The starting design was an antibody Fv directed at a Caulobacter chemoreceptor zinc-binding domain-containing protein.

Target: MDFLEQTQFHNRICDTLETAMADGRTVDAAAVRAERTCAAGQWLHGEGHRRMPGSHLHLHCLEAHRDFHRIAGQVADQINRGAVADARRAVRNGGALAGAKADLAAAFRKLRVAMETSAG

Starting design: VH: QVQLVQSGAEVKKPGASVKVSCKASGYTFIYYPIHWVRQAPGQGLEWMGYISGYSGNTNYHQNFKDRVTMTRDTSISTAYMELSRLRSDDTAVYYCARPLSPFLPYDPFDPWGQGTTVTVSS VL: DIVMSQSPSSLSASVGDRVTITCKSSQSLSTRYSSSYLLAWYQQKPGKSPKLLIYWASTRASGVPDRFSGSGSGTDFTLTISSLQPEDFATYYCQQSRRTTTFGQGTKLEIK

A model of the two together, with the target as the first chain:
């Protein structure tokens, strides 16, 4: 799995939500919420799990990834029902989505480094 | 290159069903819906609905919801539209189309598939 | 559904002419938070699939010549071709995306 590419992809989900919020466009909230079928989710639940059974870094990354998709899906629902003030609070600095985005990026970095170090 | 390539022309009798495929390439299939739009001879464009690439959830136009089934197979990046209980006025070209942006199902459509001609005649 | 009405239904014109096609929606296509309107224009030549020309009422899609422009607000929108070329004879459709999506009935542009 390309951890940098996946970080950038999840950042793009946040950018899409901000655009939809600004323009009043409908978001596919089910697709946004769907942590198991994105490339990172497939890897974390499959090959990543098999490579690192019981790893606290793998478990933490899996939890951060689930939390990101759950929170992003909640923001998508808020946009779709017109709760734009709540959505805006989540996406700005210090909000729940901004925090989940940062936590996931950090978790990806830590897991990538750990995998590069043990491959060495 | 983002592309949508559809299955070939079909000739059907009234009462039958038709299933049209739309194979996607050049992008991450599961992040975009696939829309279906038909065009009867000499007529305009008629939106039929969409299927989410990720969830498989559908949104059908009311005129089709009793007869249309949209599915997809994410392992081969392919969407399907099946129309049942065909009538002669279902004769049309059927297009698949993708919105410009991921996760925004009603963004403008680019690209479109090449179209699949379905002829319903006795 | 938001009904989209195009005018005229057909139009004959010569190469070099300035052409306008209009599209009227039964409800406003404005967004709450933007000056953007959820209105697109497509070009379709016989036997071909539609091609996106204009979206958000006035933004040209990639590769579309600058002779094509879109304008309008609220319920009233216009596609303008400033100097008609031989390859522009086609049928043109507007599309709203404010509430699900619907197309106008089309405007056929023919060579005089």
């Amino acid at each position: 799995m390309d951890f940098l590419e996946q970080t950038q992809f999840h950042n793009r989900i946040c950018d899409t939500l901000e655009t939809a919020m600004a323009d009043g466009r409908t978001v596919d909230a089910a697709a946004v919420r769907a942590e198991r079928t994105c490339a990172a989710g497939q890897w974390l639940h499959g090959e990543g799990h098999r490579r690192m059974p019981g790893s606290h870094l793998h478990l933490h990354c899996l939890e951060a990834h689930r939390d990101f998709h759950r929170i992003a899906g909640q923001v998508a629902d808020q946009i779709n029902r017109g709760a734009v003030a709540d959505a805006r609070r989540a996406v700005r600095n210090g909000g729940a989505l901004a925090g989940a985005k940062a936590d996931l990026a950090a978790a990806f970095r830590k897991l990538r480094v750990a995998m590069e170090t043990s491959a060495g | 290159q983002v592309q949508l390539v559809q299955s070939g022309a079909e000739v059907k009798k009234p009462g039958a069903s038709v299933k049209v495929s739309c194979k996607a390439s050049g992008y991450t299939f599961i992040y975009y819906p696939i829309h279906w739009v038909r065009q009867a001879p000499g007529q305009g464009l008629e939106w039929m609905g969409y299927i989410s690439g990720y969830s498989g959830n559908t949104n059908y136009h009311q005129n089709f919801k009793d007869r249309v089934t949209m599915t997809r197979d994410t392992s081969i990046s392919t969407a399907y539209m099946e129309l049942s209980r065909l009538r002669s006025d279902d004769t049309a070209v059927y297009y698949c189309a993708r919105p410009l942006s991921p996760f925004l199902p009603y963004d403008p459509f680019d690209p479109w598939g090449q179209g699949t001609t379905v002829t319903v005649s006795s | 559904d938001i009904v989209m009405s195009q005018s005229p239904s057909s139009l004959s014109a010569s190469v070099g002419d300035r052409v306008t096609i209009t599209c009227k929606s039964s409800q406003s296509l404005s967004t709450r938070y933007s000056s953007s309107y959820l209105l697109a224009w497509y070009q379709q030549k016989p036997g071909k699939s539609p091609k996106l020309l204009i979206y958000w009422a006035s933004t040209r899609a990639s590769g579309v010549p600058d002779r094509f422009s879109g304008s309008g607000s609220g319920t009233d929108f216009t596609l303008t071709i400033s100097s008609l070329q031989p390859e522009d004879f086609a049928t043109y459709y507007c599309q709203q995306s404010r509430r699900t999506t619907t197309f106008g009935q089309g405007t056929k542009l023919e060579i005089k």

Binder residues are marked HC (heavy chain) or LC (light chain) and numbered sequentially along each; unmarked residues are the target's. All structures, and all judgments of whether binding rose, fell or held, were computed rather than measured.

CDR-H3 formed the center of the interface. HC Phe103 lay against Phe9, Ile13, Ala31 and Val32, the next residues followed a target loop, and HC Asp107 paired with Arg25. HC Ser52 hydrogen-bonded to Asp28, while CDR-L1 reached Asp23.

## Mutant 1

Provided HC N57D and S101E were present, the binder's hold was predicted to tighten. HC Glu101 formed a salt bridge with Arg12 where serine had made no lasting contact, while HC Asp57 lay clear of the target. The charge pair was the likelier contributor. This mutant became the incumbent, the best design so far and parent of the next.

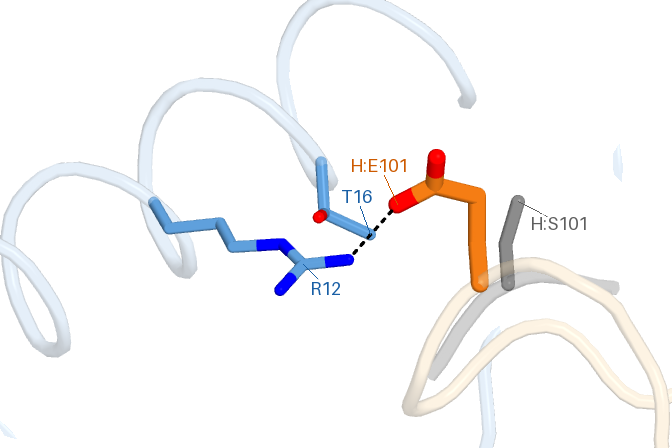
HC S101E with Arg12 and Thr16, showing the old side chain gray, the new orange and target residues blue. The close-ups each come from a single predicted structure, whose polar contacts are dashed; the text goes by what most predictions agree on, which may be fewer bonds.

## Mutant 2

Carrying HC Y54T, L104F and P105L with LC L38R, the binder improved in predicted binding. HC Phe104 extended across Thr16, Thr19, Ala20 and Arg25. HC Leu105 gained a backbone hydrogen bond with Thr26, plausibly through the amide hydrogen that proline lacks. HC Thr54 relinquished Ala34, LC Arg38 sat near the like-charged Arg25, and HC Glu101 switched from Arg12 to Arg25. All four mutations were kept.

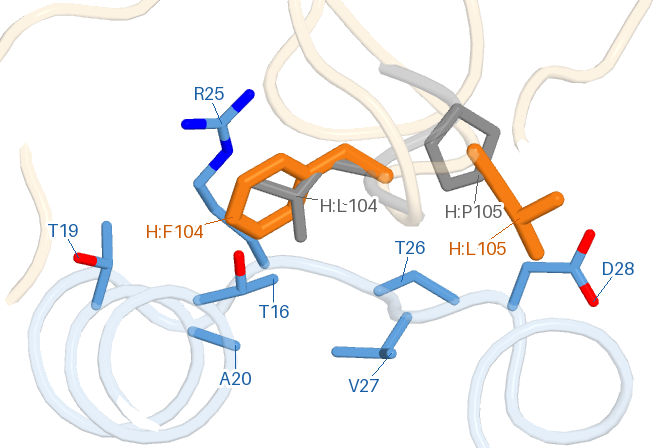
HC L104F and P105L with Thr16, Thr19, Ala20 and Arg25 through Asp28.

## Mutant 3

There was reason to expect that HC I30S, S52Y and T54L with LC S34Y made binding much weaker. No reliable pose emerged to explain why, although both replaced serines had hydrogen-bonded to aspartates, Asp28 and Asp23, where tyrosine may have been too bulky.

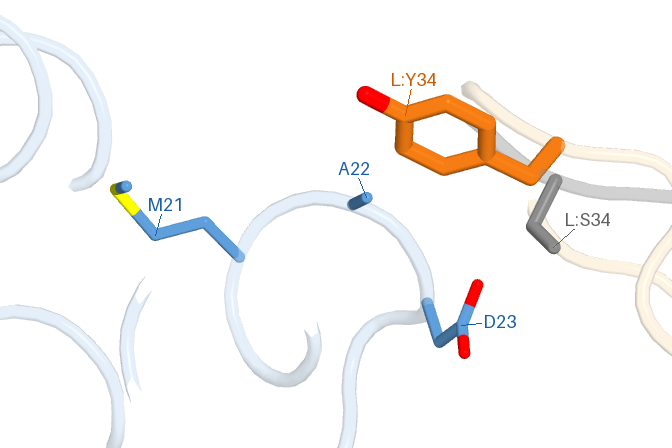
LC S34Y, overlaid on the earlier pose, with Met21, Ala22 and Asp23.

## Mutant 4

After HC L105S, Y106F and D107N with LC S34N, computed affinity was far lower. HC Ser105 kept the backbone bond but no longer covered Val27 or Asp28. Neutral HC Asn107 lost the Arg25 salt bridge, and LC Asn34 the Asp23 hydrogen bond. Any of these losses could have contributed.

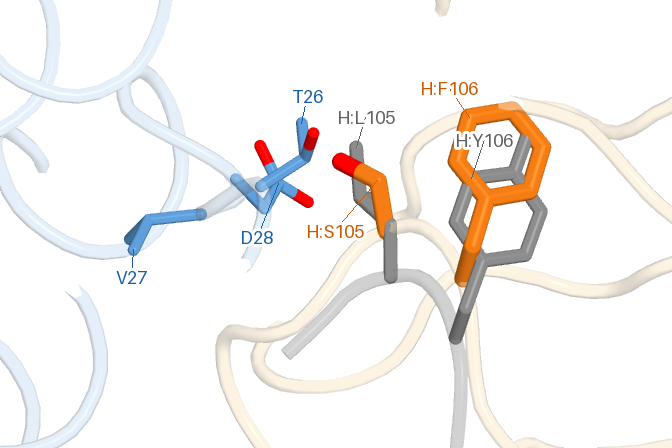
HC L105S and Y106F with Thr26, Val27 and Asp28.

## Mutant 5

For HC P102L, F103K and L105H with LC R38D, the predicted outcome was a large loss of affinity. The complex could not be modelled with confidence. Replacing hydrophobic HC Phe103 and Leu105 with charged or polar residues was a plausible cause.

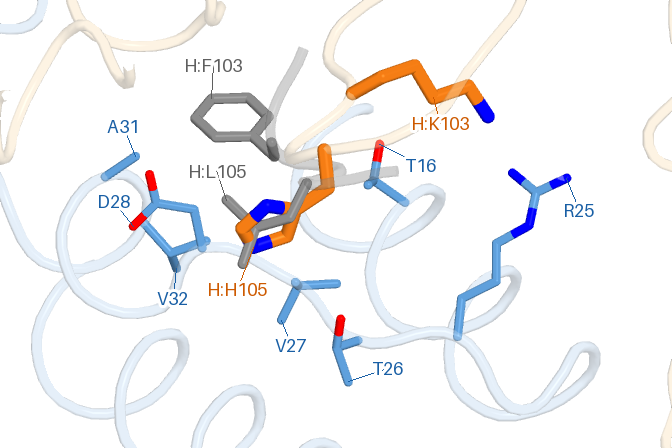
HC F103K and L105H with Thr26, Val27, Ala31 and Val32.

## Mutant 6

Relative to the incumbent, HC T54S, F104L and Y106L with LC R38Y seemed to disfavor the modelled complex. HC Leu104 fell short of Thr19 and Ala20, and HC Glu101 lost its salt bridge. New hydrogen bonds to Ala30, Arg25 and Asp23 apparently did not compensate.

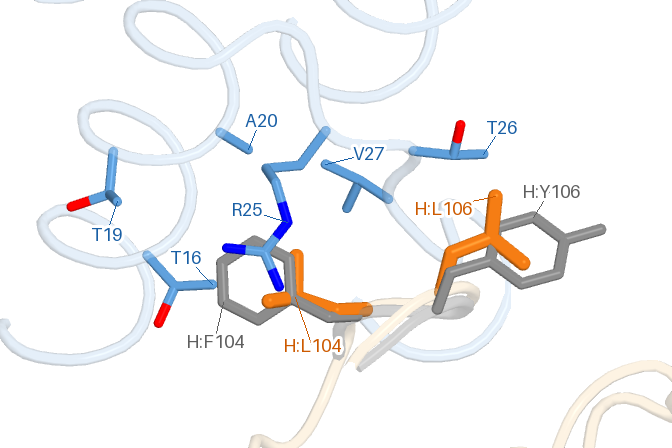
HC F104L and Y106L with Thr16, Thr19, Ala20 and Arg25.

## Mutant 7

With HC F103E, L105I and Y106F and LC R38Q present, the hold was predicted to loosen. HC Ile105 preserved leucine's contacts. HC Glu103 paired with Arg12 but abandoned Phe9, Ile13 and Ala31, probably a poor exchange, and HC Glu101 lost its bridge to Arg25.

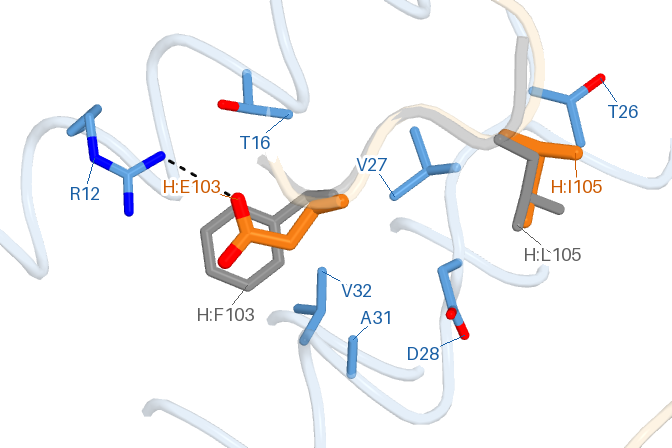
HC F103E and L105I with Arg12, Val27, Ala31 and Val32.

## Mutant 8

Carrying LC Y33W and S34K, the binder was essentially unchanged in predicted binding. Tryptophan only grazed Ala22, and lysine gave up serine's hydrogen bond to Asp23, suggesting that neither original contact was essential. The incumbent stayed.

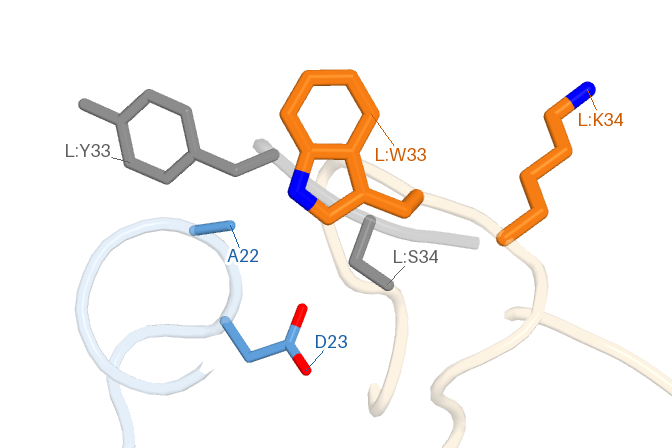
LC Y33W and S34K with Ala22 and Asp23, the earlier binder overlaid on the new pose.

## Mutant 9

HC Y31L, S52R and E101Q with LC S34I were expected to weaken binding greatly. HC Arg52 gained a salt bridge to Asp28, but HC Gln101 could not form one with Arg25. Hydrogen bonds to Cys38, Thr26 and Asp23 also disappeared, so the new charge pair seemed outweighed.

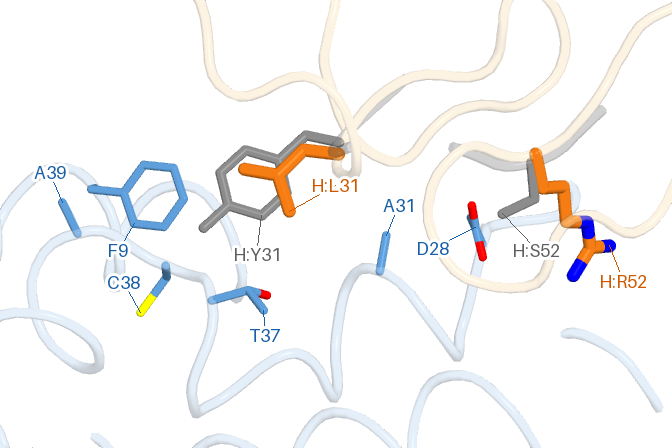
HC Y31L and S52R with Phe9, Asp28, Ala31 and Cys38.

## Mutant 10

After LC S30Y and T31L, predicted affinity was about the same. LC Tyr30 found no stable partner, while LC Leu31 touched Arg25 as well as Asp23. Neighboring residues added hydrogen bonds without evident benefit, and neither mutation was kept.

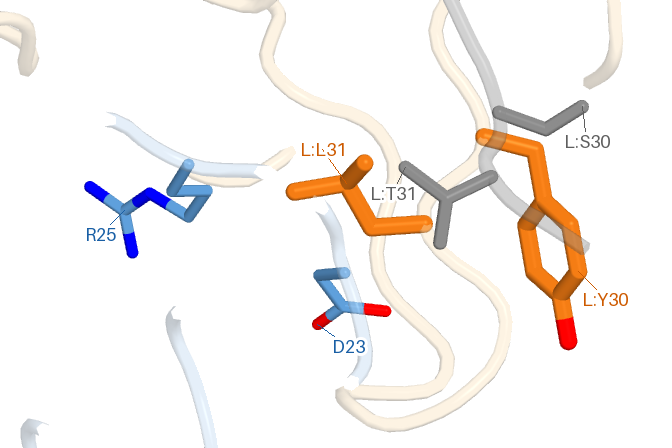
LC T31L and S30Y with Asp23 and Arg25, the earlier binder overlaid on the new pose.

## Mutant 11

For HC F103N and L105W with LC S36G and R38K, the prediction was a large loss of affinity. The binder adopted a different pose. HC Asn103 left Phe9, Ile13 and Val32 for polar contacts, and HC Trp105 lacked the Thr26 backbone bond, suggesting that CDR-H3 had lost its anchorage.

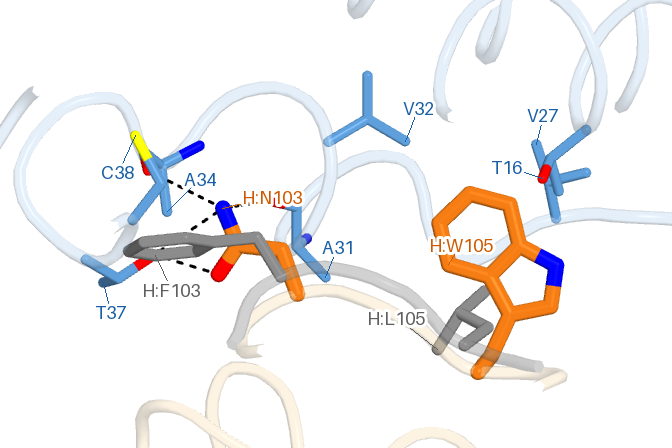
HC F103N and L105W with Val27, Ala31 and Thr37, the earlier binder overlaid on the new pose.

## Mutant 12

Relative to the incumbent, HC S52G and E101N seemed to disfavor the modelled complex strongly. Glycine lacked the hydroxyl that had bonded to Asp28, and asparagine the charge that had paired with Arg25. Since the hydrophobic contacts survived, one or both polar links probably mattered.

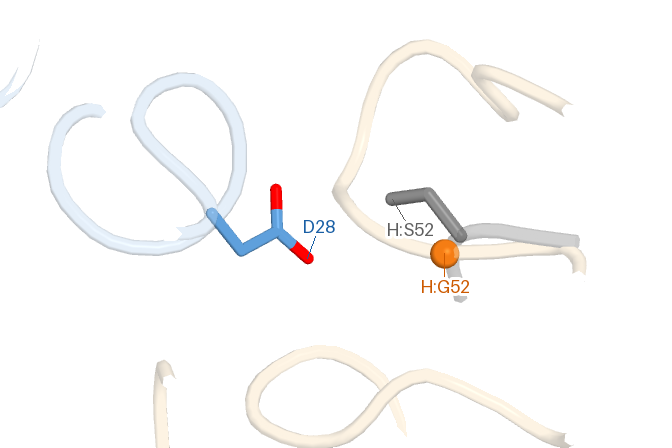
HC S52G with Asp28.

## Mutant 13

With HC F103I and LC S34T present, the hold was predicted to loosen sharply. Isoleucine kept Val32 but missed Phe9, Ile13 and Ala31, and HC Glu101 lost its bridge. LC Thr34 released Asp23, but mutant 8 had tolerated that loss, pointing to the missing ring.

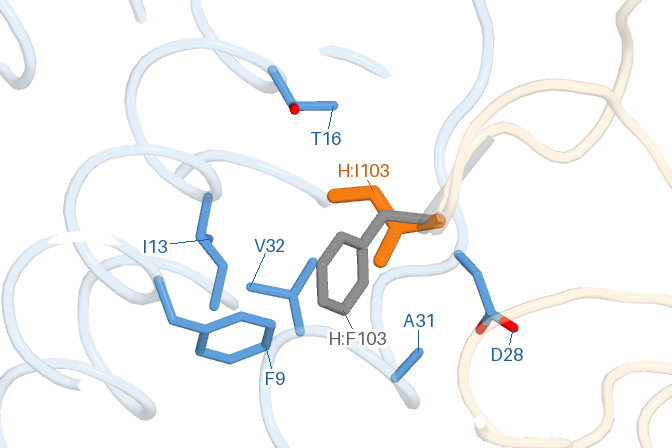
HC F103I with Phe9, Ile13, Thr16, Ala31 and Val32.

## Mutant 14

Carrying HC I30Q, T54I and F103V with LC Y33V, the binder was severely impaired in predicted binding. HC Val103 appeared too short to reach Phe9 and Ile13. The pose shifted, and CDR-H3 lost contacts with Arg25 and its backbone bond to Thr26.

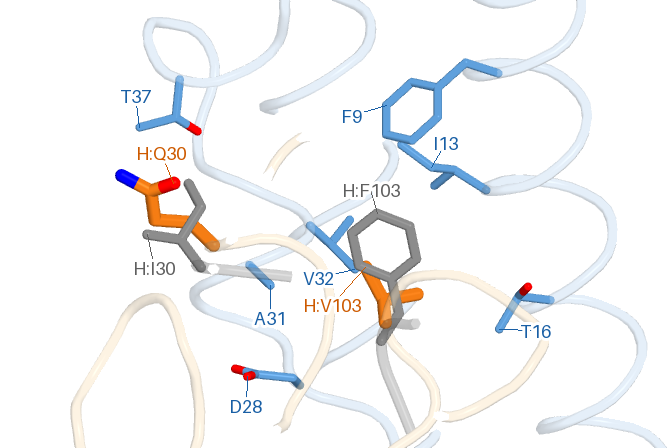
HC F103V and I30Q with Phe9, Ile13, Val32 and Thr37.

## Mutant 15

There was reason to expect that HC P102W and F103E made binding much weaker. Tryptophan took over phenylalanine's hydrophobic partners, and glutamate paired with Arg12. However, HC Ser52 and Glu101 lost their bonds to Asp28 and Arg25. Covering the patch from the adjacent position apparently did not suffice.

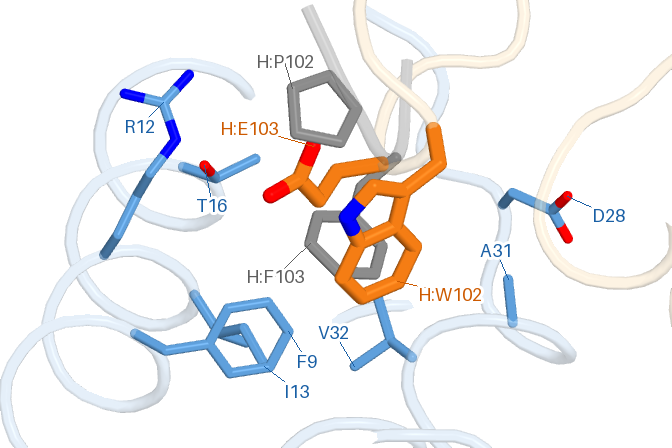
HC F103E and P102W with Phe9, Arg12, Ile13 and Val32.

## Mutant 16

After HC F103V with LC Y33R, S34R and S36E, computed affinity was far lower. Valine again missed Phe9 and Ile13, and the HC Glu101 bridge and Thr26 backbone bond broke. LC Glu36 lay near Asp23, possibly adding repulsion.

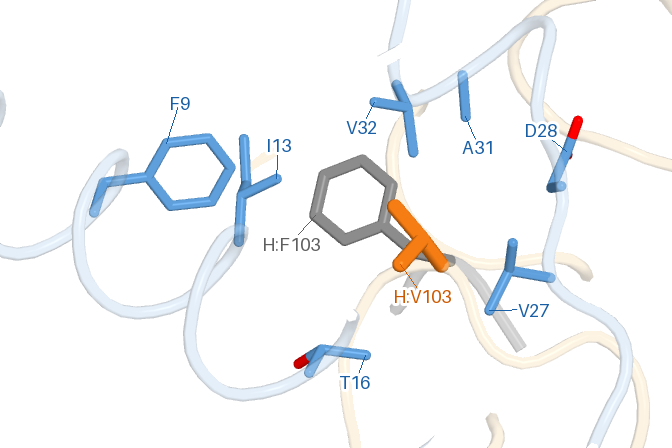
HC F103V with Phe9, Ile13, Thr16, Ala31 and Val32.

## Mutant 17

For HC I30L and LC Y33E, the predicted outcome was a gain of affinity. HC Leu30 rested against Thr37 as isoleucine had, now joined by HC Tyr31. LC Glu33 retained contact with Ala22 and added a salt bridge to Arg88, a plausible though unisolated source of the gain. Both mutations were kept.

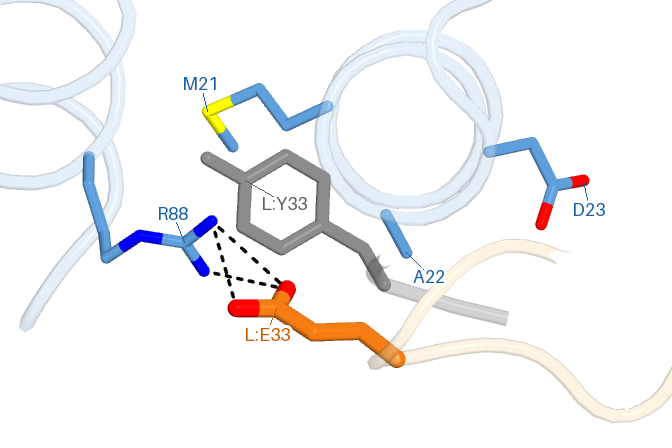
LC Y33E with Ala22, Asp23 and Arg88.

## The design and its target

Mutant 17, incorporating mutants 1 and 2, was the best overall. Its interface was confidently modelled, and its predicted binding far exceeded that of the start.

Final design: VH: QVQLVQSGAEVKKPGASVKVSCKASGYTFLYYPIHWVRQAPGQGLEWMGYISGTSGDTNYHQNFKDRVTMTRDTSISTAYMELSRLRSDDTAVYYCARPLEPFFLYDPFDPWGQGTTVTVSS VL: DIVMSQSPSSLSASVGDRVTITCKSSQSLSTRESSSYRLAWYQQKPGKSPKLLIYWASTRASGVPDRFSGSGSGTDFTLTISSLQPEDFATYYCQQSRRTTTFGQGTKLEIK

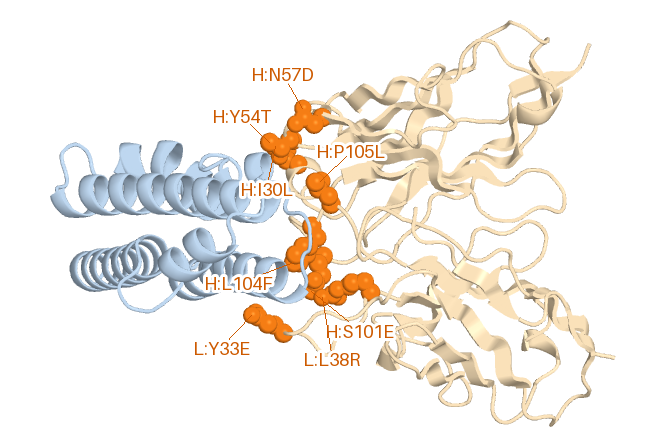
The final complex, with the target pale blue, the binder pale orange and side chains differing from the start as orange spheres.

The predictions favored a hydrophobic CDR-H3 core: HC Phe103 against Phe9, Ile13, Ala31 and Val32, HC Phe104 across Thr16, Thr19 and Ala20, and HC Leu105 along the target loop, its backbone bonded to Thr26. Around this core they favored a small hydrogen-bonding side chain, HC Ser52, at Asp28, and acids facing arginines: HC Glu101 and Asp107 at Arg25, and LC Glu33 at Arg88. LC positions 30, 31 and 34 appeared more permissive.

The predictions disfavored designs that shrank the core, made it polar or neutralized the CDR-H3 acids, even when new contacts formed elsewhere. Every mutant lacking HC Phe103 fared worse, although that residue was never changed alone.